Substitutions in a nanobody against a Leptolyngbyaceae DOMON domain

The target, a DOMON domain from Leptolyngbyaceae: MIPFALTSLASAATFALKPFEATSETTDLALTATVVQDNNILSLSYLLTGDLSKVVIPKIGEAAQREDRLWEKTCFEFFIKMGTGRSAAYWEFNLSPNGGWNVFSLPGYRQKLKEERAFLQLPFSTQVSPETLRLEISVDIGVLRQQALVGRGQPLHMGVSAVILLLPHQESFWAIAHPAAQADFHHPDSFVITLAEITPSTS

The starting nanobody: QVQLVESGGGLVQAGGSLRLSCAASGFTIRLGYAAWYRQAPGKEREWVAAITGIFGSTKYADSVKGRFTISRDNAKNTVYLQMNSLKPEDTAVYYCYVATNREYWGQGTQVTVSA

Computed backbone of the complex, before any changes:
């Protein structure tokens, strides 16, 4: 388990997401996420490549809206946690190719989620061709850093994952790390990216 | 404090062109989502085009594909909408929109396309 650290000044890294269980249906697919941090702006670009005819892609929408239960179909996700361990609070971001999104706050590992009201909008784009799906988002995480910094000064930790629904009825669970015996995107050891605190310049 | 200043609207004959500009302060166009919306009298505000943050992907409403182009100049912190082959149906107030987790709207600029 190798942690990754992103600096706060325009640093970028690309991560391969792996299916929890490789099958004949996942073998031809590749999924990456490029993560960029520039001060408080966190940007992600998911790139799914391969024969997408077997992937259930919800119909592409023109405007973002908050929705529930996005994970029941193809859904791109990332998590941001304040600190380490099972008792640390965290956020779950859900992004559907149809334009639907939600952000939940959880007070600890799989404790009852609650919609995060600091996010009134969450615009992102999805572009699809026969062989690629690209989903791109930029989000201001300053409000989350402020919550993490009150009284603590803790760095943020990030997990990146996706549910890819395959025809005819196969869910596949993709993540940078799968630390448990079952697919578990919420597992504390799956938050392998450290988002460095904003570091003032020397000037 | 975010400020958005639109310009470039006006009166134009059908088939003509206009270029709208939206200069931003307090919001970094390179890093956030930027878009144009429009609202015709008596209608709801509708999305027209968008350009994403650092990755720069563009997207268009079906009604304007092939006629409108969204772009930006990161050095000027400005978003543009090039509108070609204008139709009377494009008559509206056009609004600049920028967002990450909070949205900000410009004051709007009138575009009027005469037959």
């Amino acid at each position: 388990m190798i942690p990754f650290a992103l600096t706060s000044l325009a640093s970028a890294a690309t991560f391969a997401l792996k299916p929890f269980e490789a099958t004949s249906e996942t073998t031809d697919l590749a999924l990456t996420a490029t993560v960029v941090q520039d001060n408080n702006i966190l940007s992600l670009s998911y790139l799914l490549t391969g024969d997408l005819s077997k992937v259930v892609i919800p119909k592409i929408g023109e405007a973002a809206q908050r929705e529930d239960r996005l994970w029941e179909k193809t859904c791109f996700e990332f998590f941001i946690k304040m600190g380490t361990g099972r008792s640390a609070a965290y956020w779950e971001f859900n992004l559907s190719p149809n334009g639907g999104w939600n952000v939940f706050s959880l007070p600890g590992y799989r404790q009852k989620l609650k919609e995060e009201r600091a996010f009134l909008q969450l615009p992102f784009s999805t572009q699809v061709s026969p062989e690629t799906l690209r989903l791109e988002i930029s989000v201001d995480i300053g409000v989350l850093r402020q919550q993490a910094l009150v009284g603590r000064g803790q760095p943020l930790h990030m997990g990146v994952s996706a549910v890819i629904l395959l025809l005819p009825h196969q869910e596949s669970f993709w993540a940078i790390a799968h630390p448990a015996a079952q697919a578990d995107f919420h597992h504390p050891d799956s938050f392998v990216i450290t988002l460095a605190e904003i570091t003032p310049s020397t000037s | 404090q975010v400020q958005l200043v639109e310009s470039g609207g006006g009166l134009v004959q059908a088939g003509g062109s206009l270029r709208l500009s939206c200069a931003a302060s307090g919001f970094t166009i390179r890093l956030g989502y930027a878009a144009w919306y429009r609202q015709a009298p008596g209608k709801e505000r509708e999305w027209v085009a968008a350009i994403t943050g650092i990755f720069g992907s563009t997207k268009y409403a079906d009604s304007v594909k092939g006629r409108f182009t969204i772009s930006r100049d990161n050095a000027k912190n400005t978003v543009y909408l090039q509108m070609n082959s204008l139709k009377p149906e494009d008559t509206a107030v056009y609004y600049c929109y920028v967002a990450t987790n909070r949205e900000y709207w410009g004051q709007g600029t009138q575009v009027t396309v005469s037959a």

The site lay mainly on the target's strands, taking in T34 to S45, S125 to Q127 and R134 to D140, with loops around E62 and P123 alongside. The nanobody reached it with all three CDRs and framework residue W47. Residues are numbered sequentially along each chain, not by an antibody scheme. All the structures described here, and every gain, loss or neutral effect, were computed rather than measured. Each mutant was compared with its parent, the best design up to that point.

The first mutant was A34M, at a CDR1 position with no steady contact to the target. The binder bearing it was predicted to engage the target more tightly than the starting design, and it became the parent. The methionine made no steady contact either, but its neighbours shifted: binder L31 reached target V36 and S43, and binder Y33 reached target F124, while CDR2 gave up some contacts. This position usually faces a nanobody's core, so a longer side chain may have altered how CDR1 sat.

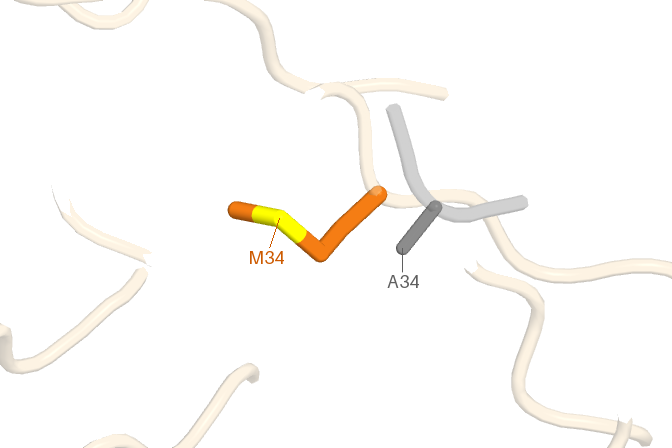
A34M has no target residue near enough to draw; in the close-ups the old side chain is gray, the new one orange and the target's residues blue. Throughout, dashed lines are the polar contacts of just the one model drawn; some don't hold up in repeat predictions, and the text doesn't count them.

T52V changed a CDR2 threonine that hydrogen-bonded to target S125 and lay against E136 and I137. With this substitution, the binder was expected to bind far less tightly, and the parent was kept. No reliable pose emerged. Valine has threonine's shape without its hydroxyl, so the lost hydrogen bond may have mattered in this parent, though there was no trustworthy structure to show it.

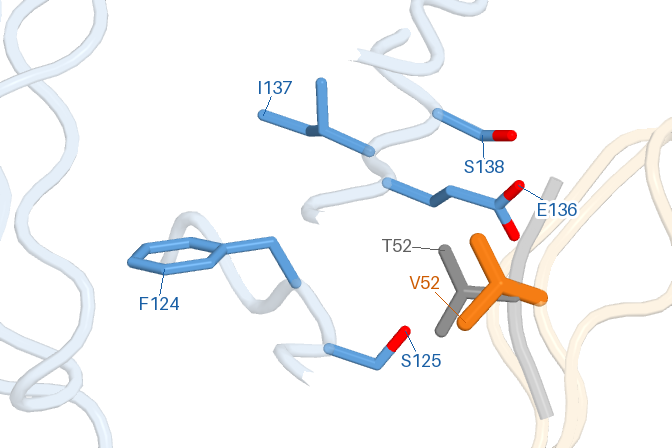
T52V is shown with target F124, S125, E136, I137 and S138.

T58I, also in CDR2, replaced a threonine hydrogen-bonded to target Q127. The mutant's affinity was estimated to be lower than the parent's, and it was set aside. Isoleucine could bond to Q127 only through its backbone. Binder F55 gained contacts, but the CDR1 contacts that had come with A34M disappeared. A hydroxyl probably suited the glutamine's amide better than a hydrocarbon did.

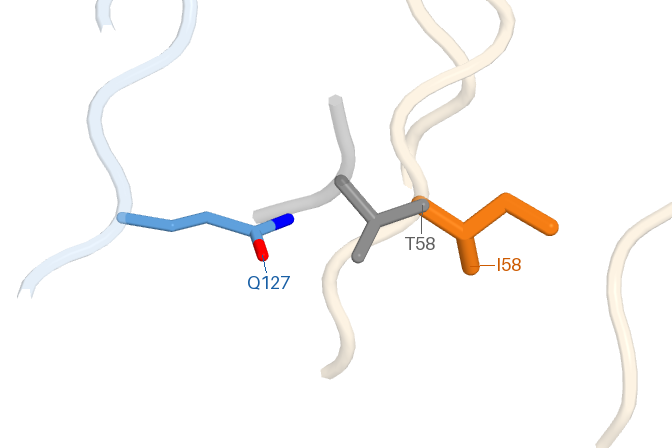
T58I is shown with target Q127.

I54V shortened a CDR2 isoleucine that rested on target V36 and hydrogen-bonded through its backbone to E136. The binder bearing it was predicted to engage the target much less tightly than the parent, and it was dropped. It could not be placed with confidence. Valine is just one carbon smaller, which suggests that the full reach of isoleucine was needed against V36.

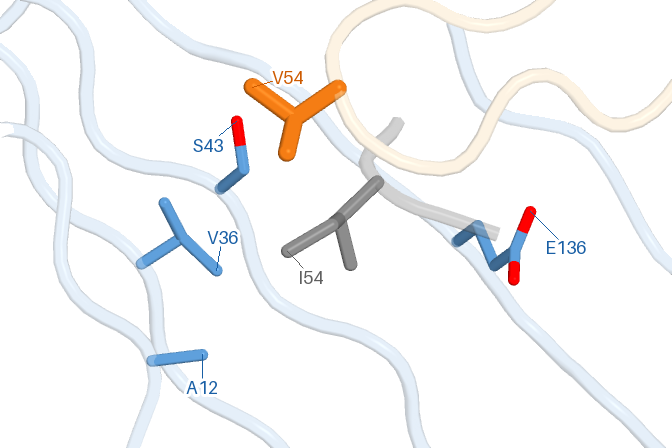
I54V is shown with target A12, V36, S43 and E136.

G56R put an arginine in place of a CDR2 glycine whose backbone also bonded to target E136. With G56R, the binder was expected to bind far more weakly, so the parent stayed. The modelled pose was unreliable. Arginine beside a glutamate looks attractive, but glycine allows backbone angles that other residues resist, and the turn may have needed them to present its backbone to E136.

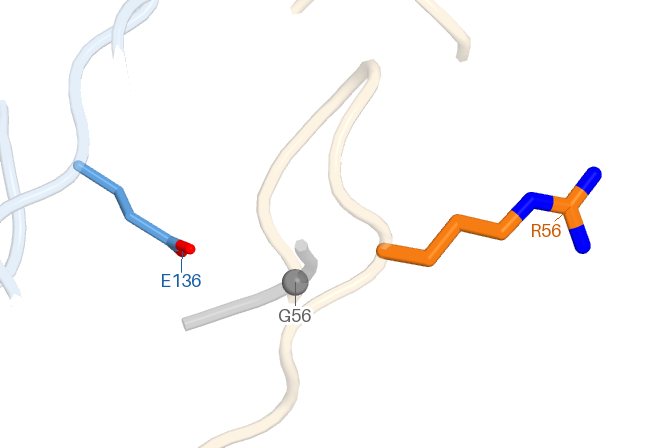
G56R is shown with target E136.

I54A returned to the isoleucine that touched target V36 and bonded to E136. This mutant's affinity was estimated to be far below the parent's, and it too was discarded. Again there was no dependable pose. Both valine and alanine keep the backbone's bonding groups, so the likelier cause was the loss of hydrophobic bulk.

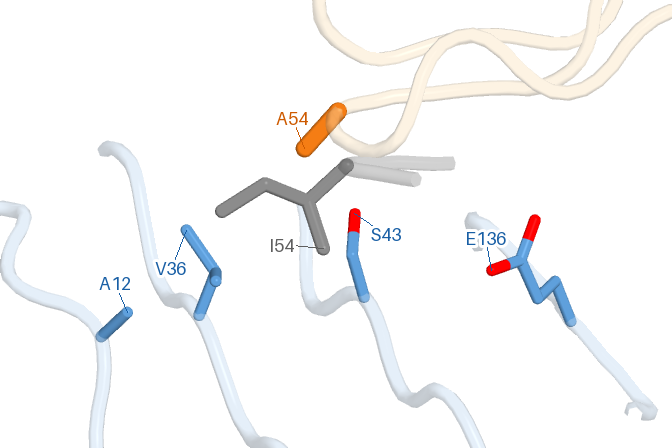
I54A is shown with target A12, V36, S43 and E136.

I29Y/N101S combined a change in CDR1, where I29 had no steady target contact, with one in CDR3, where N101 only grazed target D140. The binder bearing the pair was predicted to engage the target much less tightly, and neither was kept. Its position on the target was uncertain. Tyrosine may have crowded CDR1, or serine may have fallen short of D140, but the old contacts explain little and the two effects could not be separated.

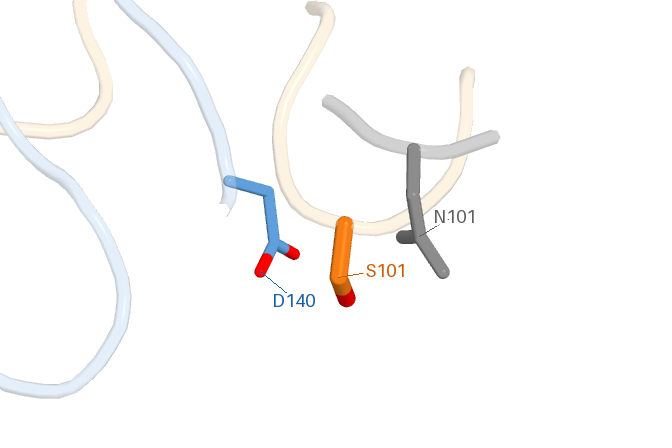
N101S is shown with target D140, with the mutant laid onto the parent's pose.

T28S/G32L altered two CDR1 residues: T28 had no steady contact, and G32 just brushed target S138. With both, the binder was expected to bind more tightly, and this became the parent. S28 stayed clear of the target, while L32 settled against target I41, and binder A99 loosened its contact with target P123. Leucine covering an isoleucine is a plausible source of the gain, although neither substitution was tested alone.

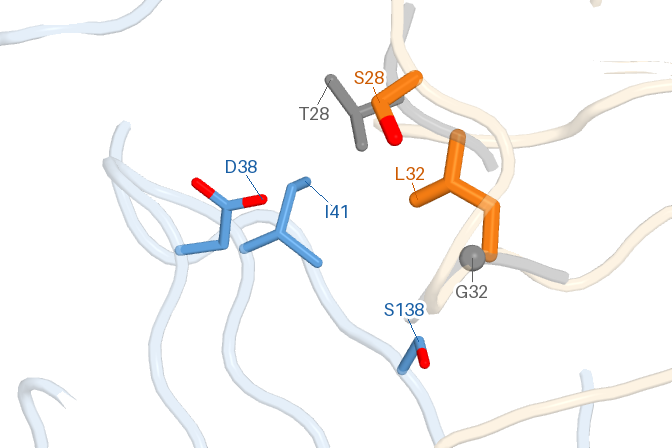
T28S/G32L is shown with target D38, I41 and S138.

L31V/A99L changed a CDR1 leucine that lay across target V36, I41 and S43, its backbone bonded to S138, and a CDR3 alanine in slight contact with P123. The double mutant's affinity was estimated to be far lower than the parent's, and it was dropped. No convincing complex was obtained. A shorter residue at 31 could have uncovered the hydrophobic patch, or a larger one at 99 could have collided with the proline.

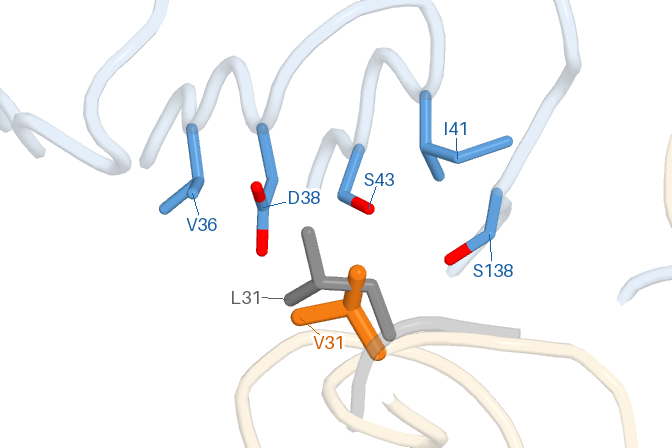
The L31V substitution is shown with target V36, D38, I41, S43 and S138.

T52V was then made in the parent carrying T28S/G32L/A34M, where the threonine still bonded to target S125 and touched E136 and I137. The binder bearing it was predicted to engage the target about as tightly as the parent, which was retained. Valine lay against S125 and E136 without the hydrogen bond, and binder K59 lost touch with S125. The hydroxyl was therefore not essential in every background. Perhaps the altered CDR1 now steadied the complex enough to do without it.

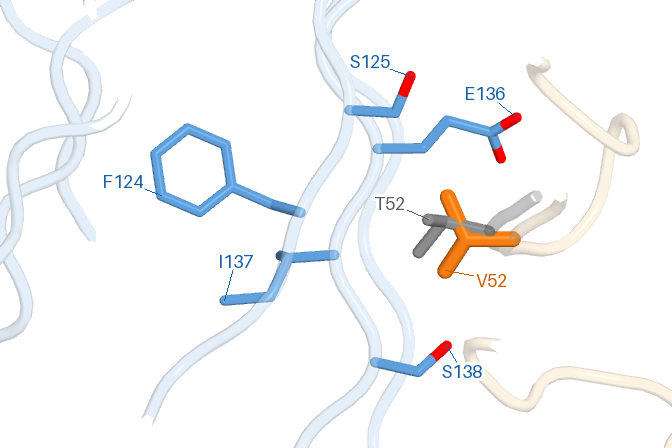
T52V in this parent is shown with target F124, S125, E136, I137 and S138.

Y33L replaced the CDR1 tyrosine that lay against target P123 and F124. With Y33L, the binder was expected to bind less tightly, and the tyrosine was kept. Leucine reached only F124. Binder R30 and L31 picked up target D38, but binder W47 left target E62, and T52 lost its bond to S125. Aromatic rings sit well against proline, and leucine was probably a poor substitute here.

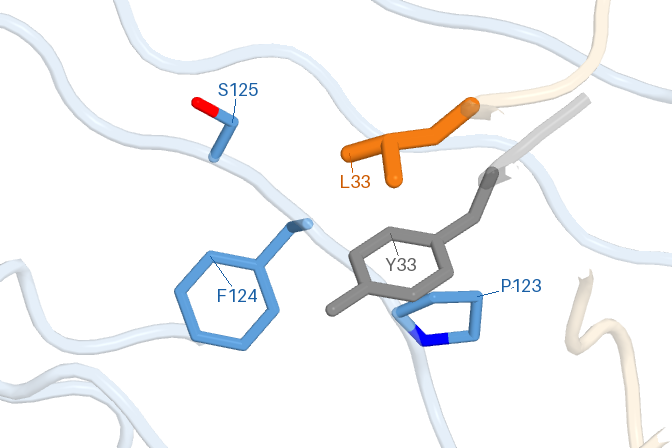
Y33L is shown with target P123, F124 and S125.

S57R/N101E changed a CDR2 serine that touched target Q127 and bonded to E136 through both backbone and side chain, along with the CDR3 asparagine resting on D140. The mutant's affinity was estimated to be far below the parent's, and it went no further. The pose could not be trusted. Arginine may have been too large for the serine's place, and glutamate would have brought a negative charge up to D140; either could account for the result.

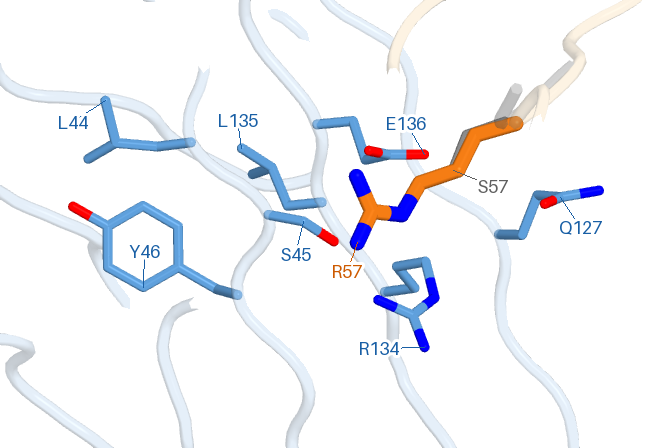
S57R is shown with target S45, Q127, R134, E136 and their neighbours, with the mutant laid onto the parent's pose.

Y33F removed only the hydroxyl from the tyrosine beside target P123 and F124. The binder bearing it was predicted to engage the target less tightly than the parent, and it was not kept. Phenylalanine actually touched more of the target, adding S125 and E136 to S138. Yet, as with leucine, binder W47 left target E62 and T52 lost S125, this time bonding to E136 instead. A ring alone was apparently not enough, and the whole tyrosine may have helped hold the binder in register.

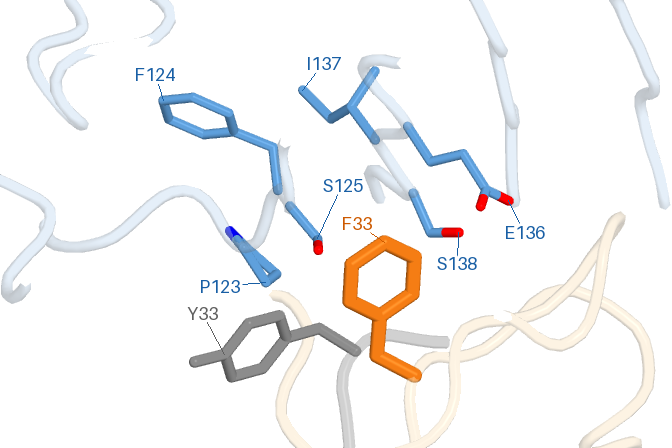
Y33F is shown with target P123, F124, S125, E136, I137 and S138.

M34K revisited the CDR1 position that had no steady target contact. With M34K, the binder was expected to bind more tightly, and it became the parent. Lysine also stayed off the target. In CDR3, A99 regained target P123 and T100 met S138 and V139, while a few CDR1 and CDR2 contacts lapsed. Methionine and lysine are both long and flexible and may have acted by adjusting the loops, but the contacts do not explain why lysine did better.

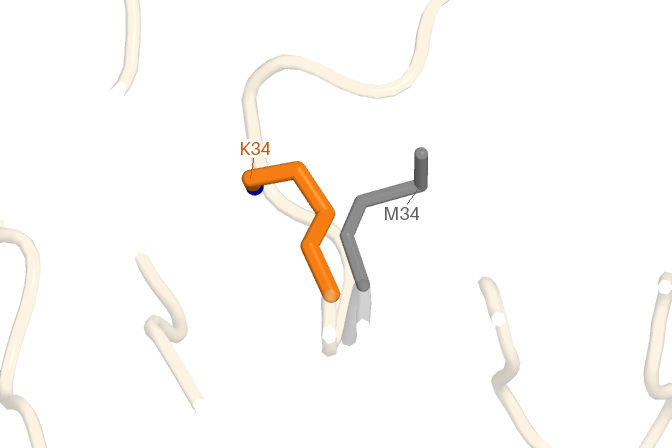
M34K is shown with no target residue close enough to draw.

Y33E/T100F replaced the tyrosine on target P123 and F124 and the CDR3 threonine on S138 and V139. This mutant's affinity was estimated to be far lower than the parent's, and the parent stood. No credible pose was found. Glutamate is a poor match for a nonpolar surface, and the other replacements of Y33 had also cost something, but the bulk of F100 may have contributed as well.

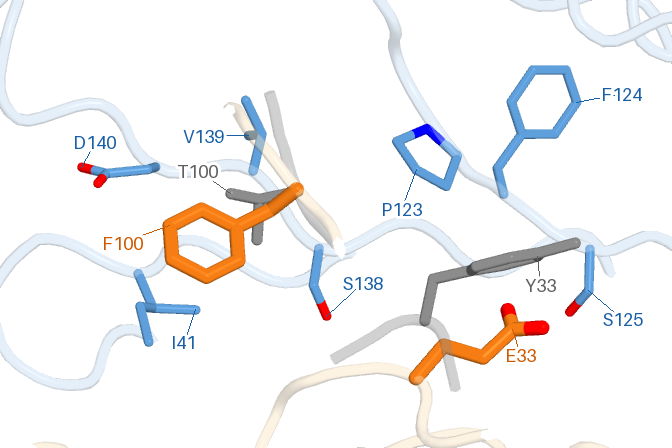
Y33E/T100F is shown with target I41, P123 to S125 and S138 to D140.

L32E put a carboxylate in place of the CDR1 leucine covering target I41. The binder bearing it was predicted to engage the target less tightly, so leucine was retained. Glutamate hardly reached I41. Binder L31 lost target S43, I54 lost target T34, and T52 traded S125 for E136. This supported the idea that position 32 benefits from a hydrophobic side chain.

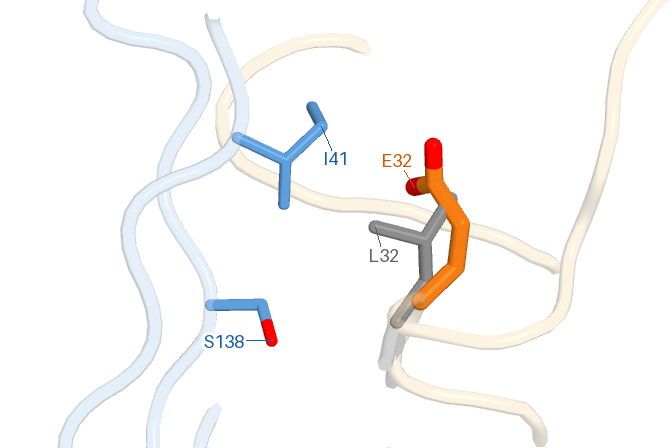
L32E is shown with target I41 and S138.

The best design overall carried T28S/G32L/A34K. It was predicted to bind far more tightly than the starting nanobody, and its interface was modelled with confidence.

Its sequence: QVQLVESGGGLVQAGGSLRLSCAASGFSIRLLYKAWYRQAPGKEREWVAAITGIFGSTKYADSVKGRFTISRDNAKNTVYLQMNSLKPEDTAVYYCYVATNREYWGQGTQVTVSA

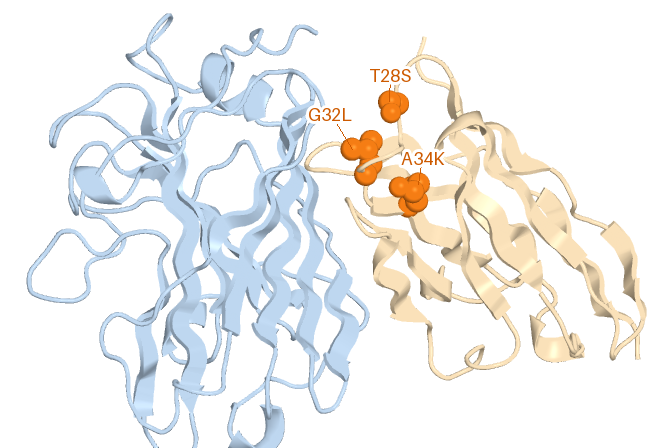
The final complex is shown with the target pale blue, the binder pale orange and the side chains that differ from the start as orange spheres.

For this target, the predictions favored hydrophobic cover over the strand surface around T34, V36, I41 and S43, supplied by binder L31, L32, I54 and F55. They also favored an intact CDR2 turn, with the backbone of I54 to S57 and the serine hydroxyl bonding to target E136, glycine at 56, and threonine at 58 facing Q127. Against target P123 and F124, tyrosine at binder position 33 did better than leucine or phenylalanine. Long side chains at 34 helped without touching the target, and valine could stand in for T52 only in the later background.

The changes to avoid were a smaller residue at 54, arginine at 56, isoleucine at 58 and an acid at 32. In CDR3, binder A99, T100 and N101 met target P123, V139 and D140, respectively. They were changed only in double mutants, so keeping these modest, uncharged side chains is the cautious reading of the predictions.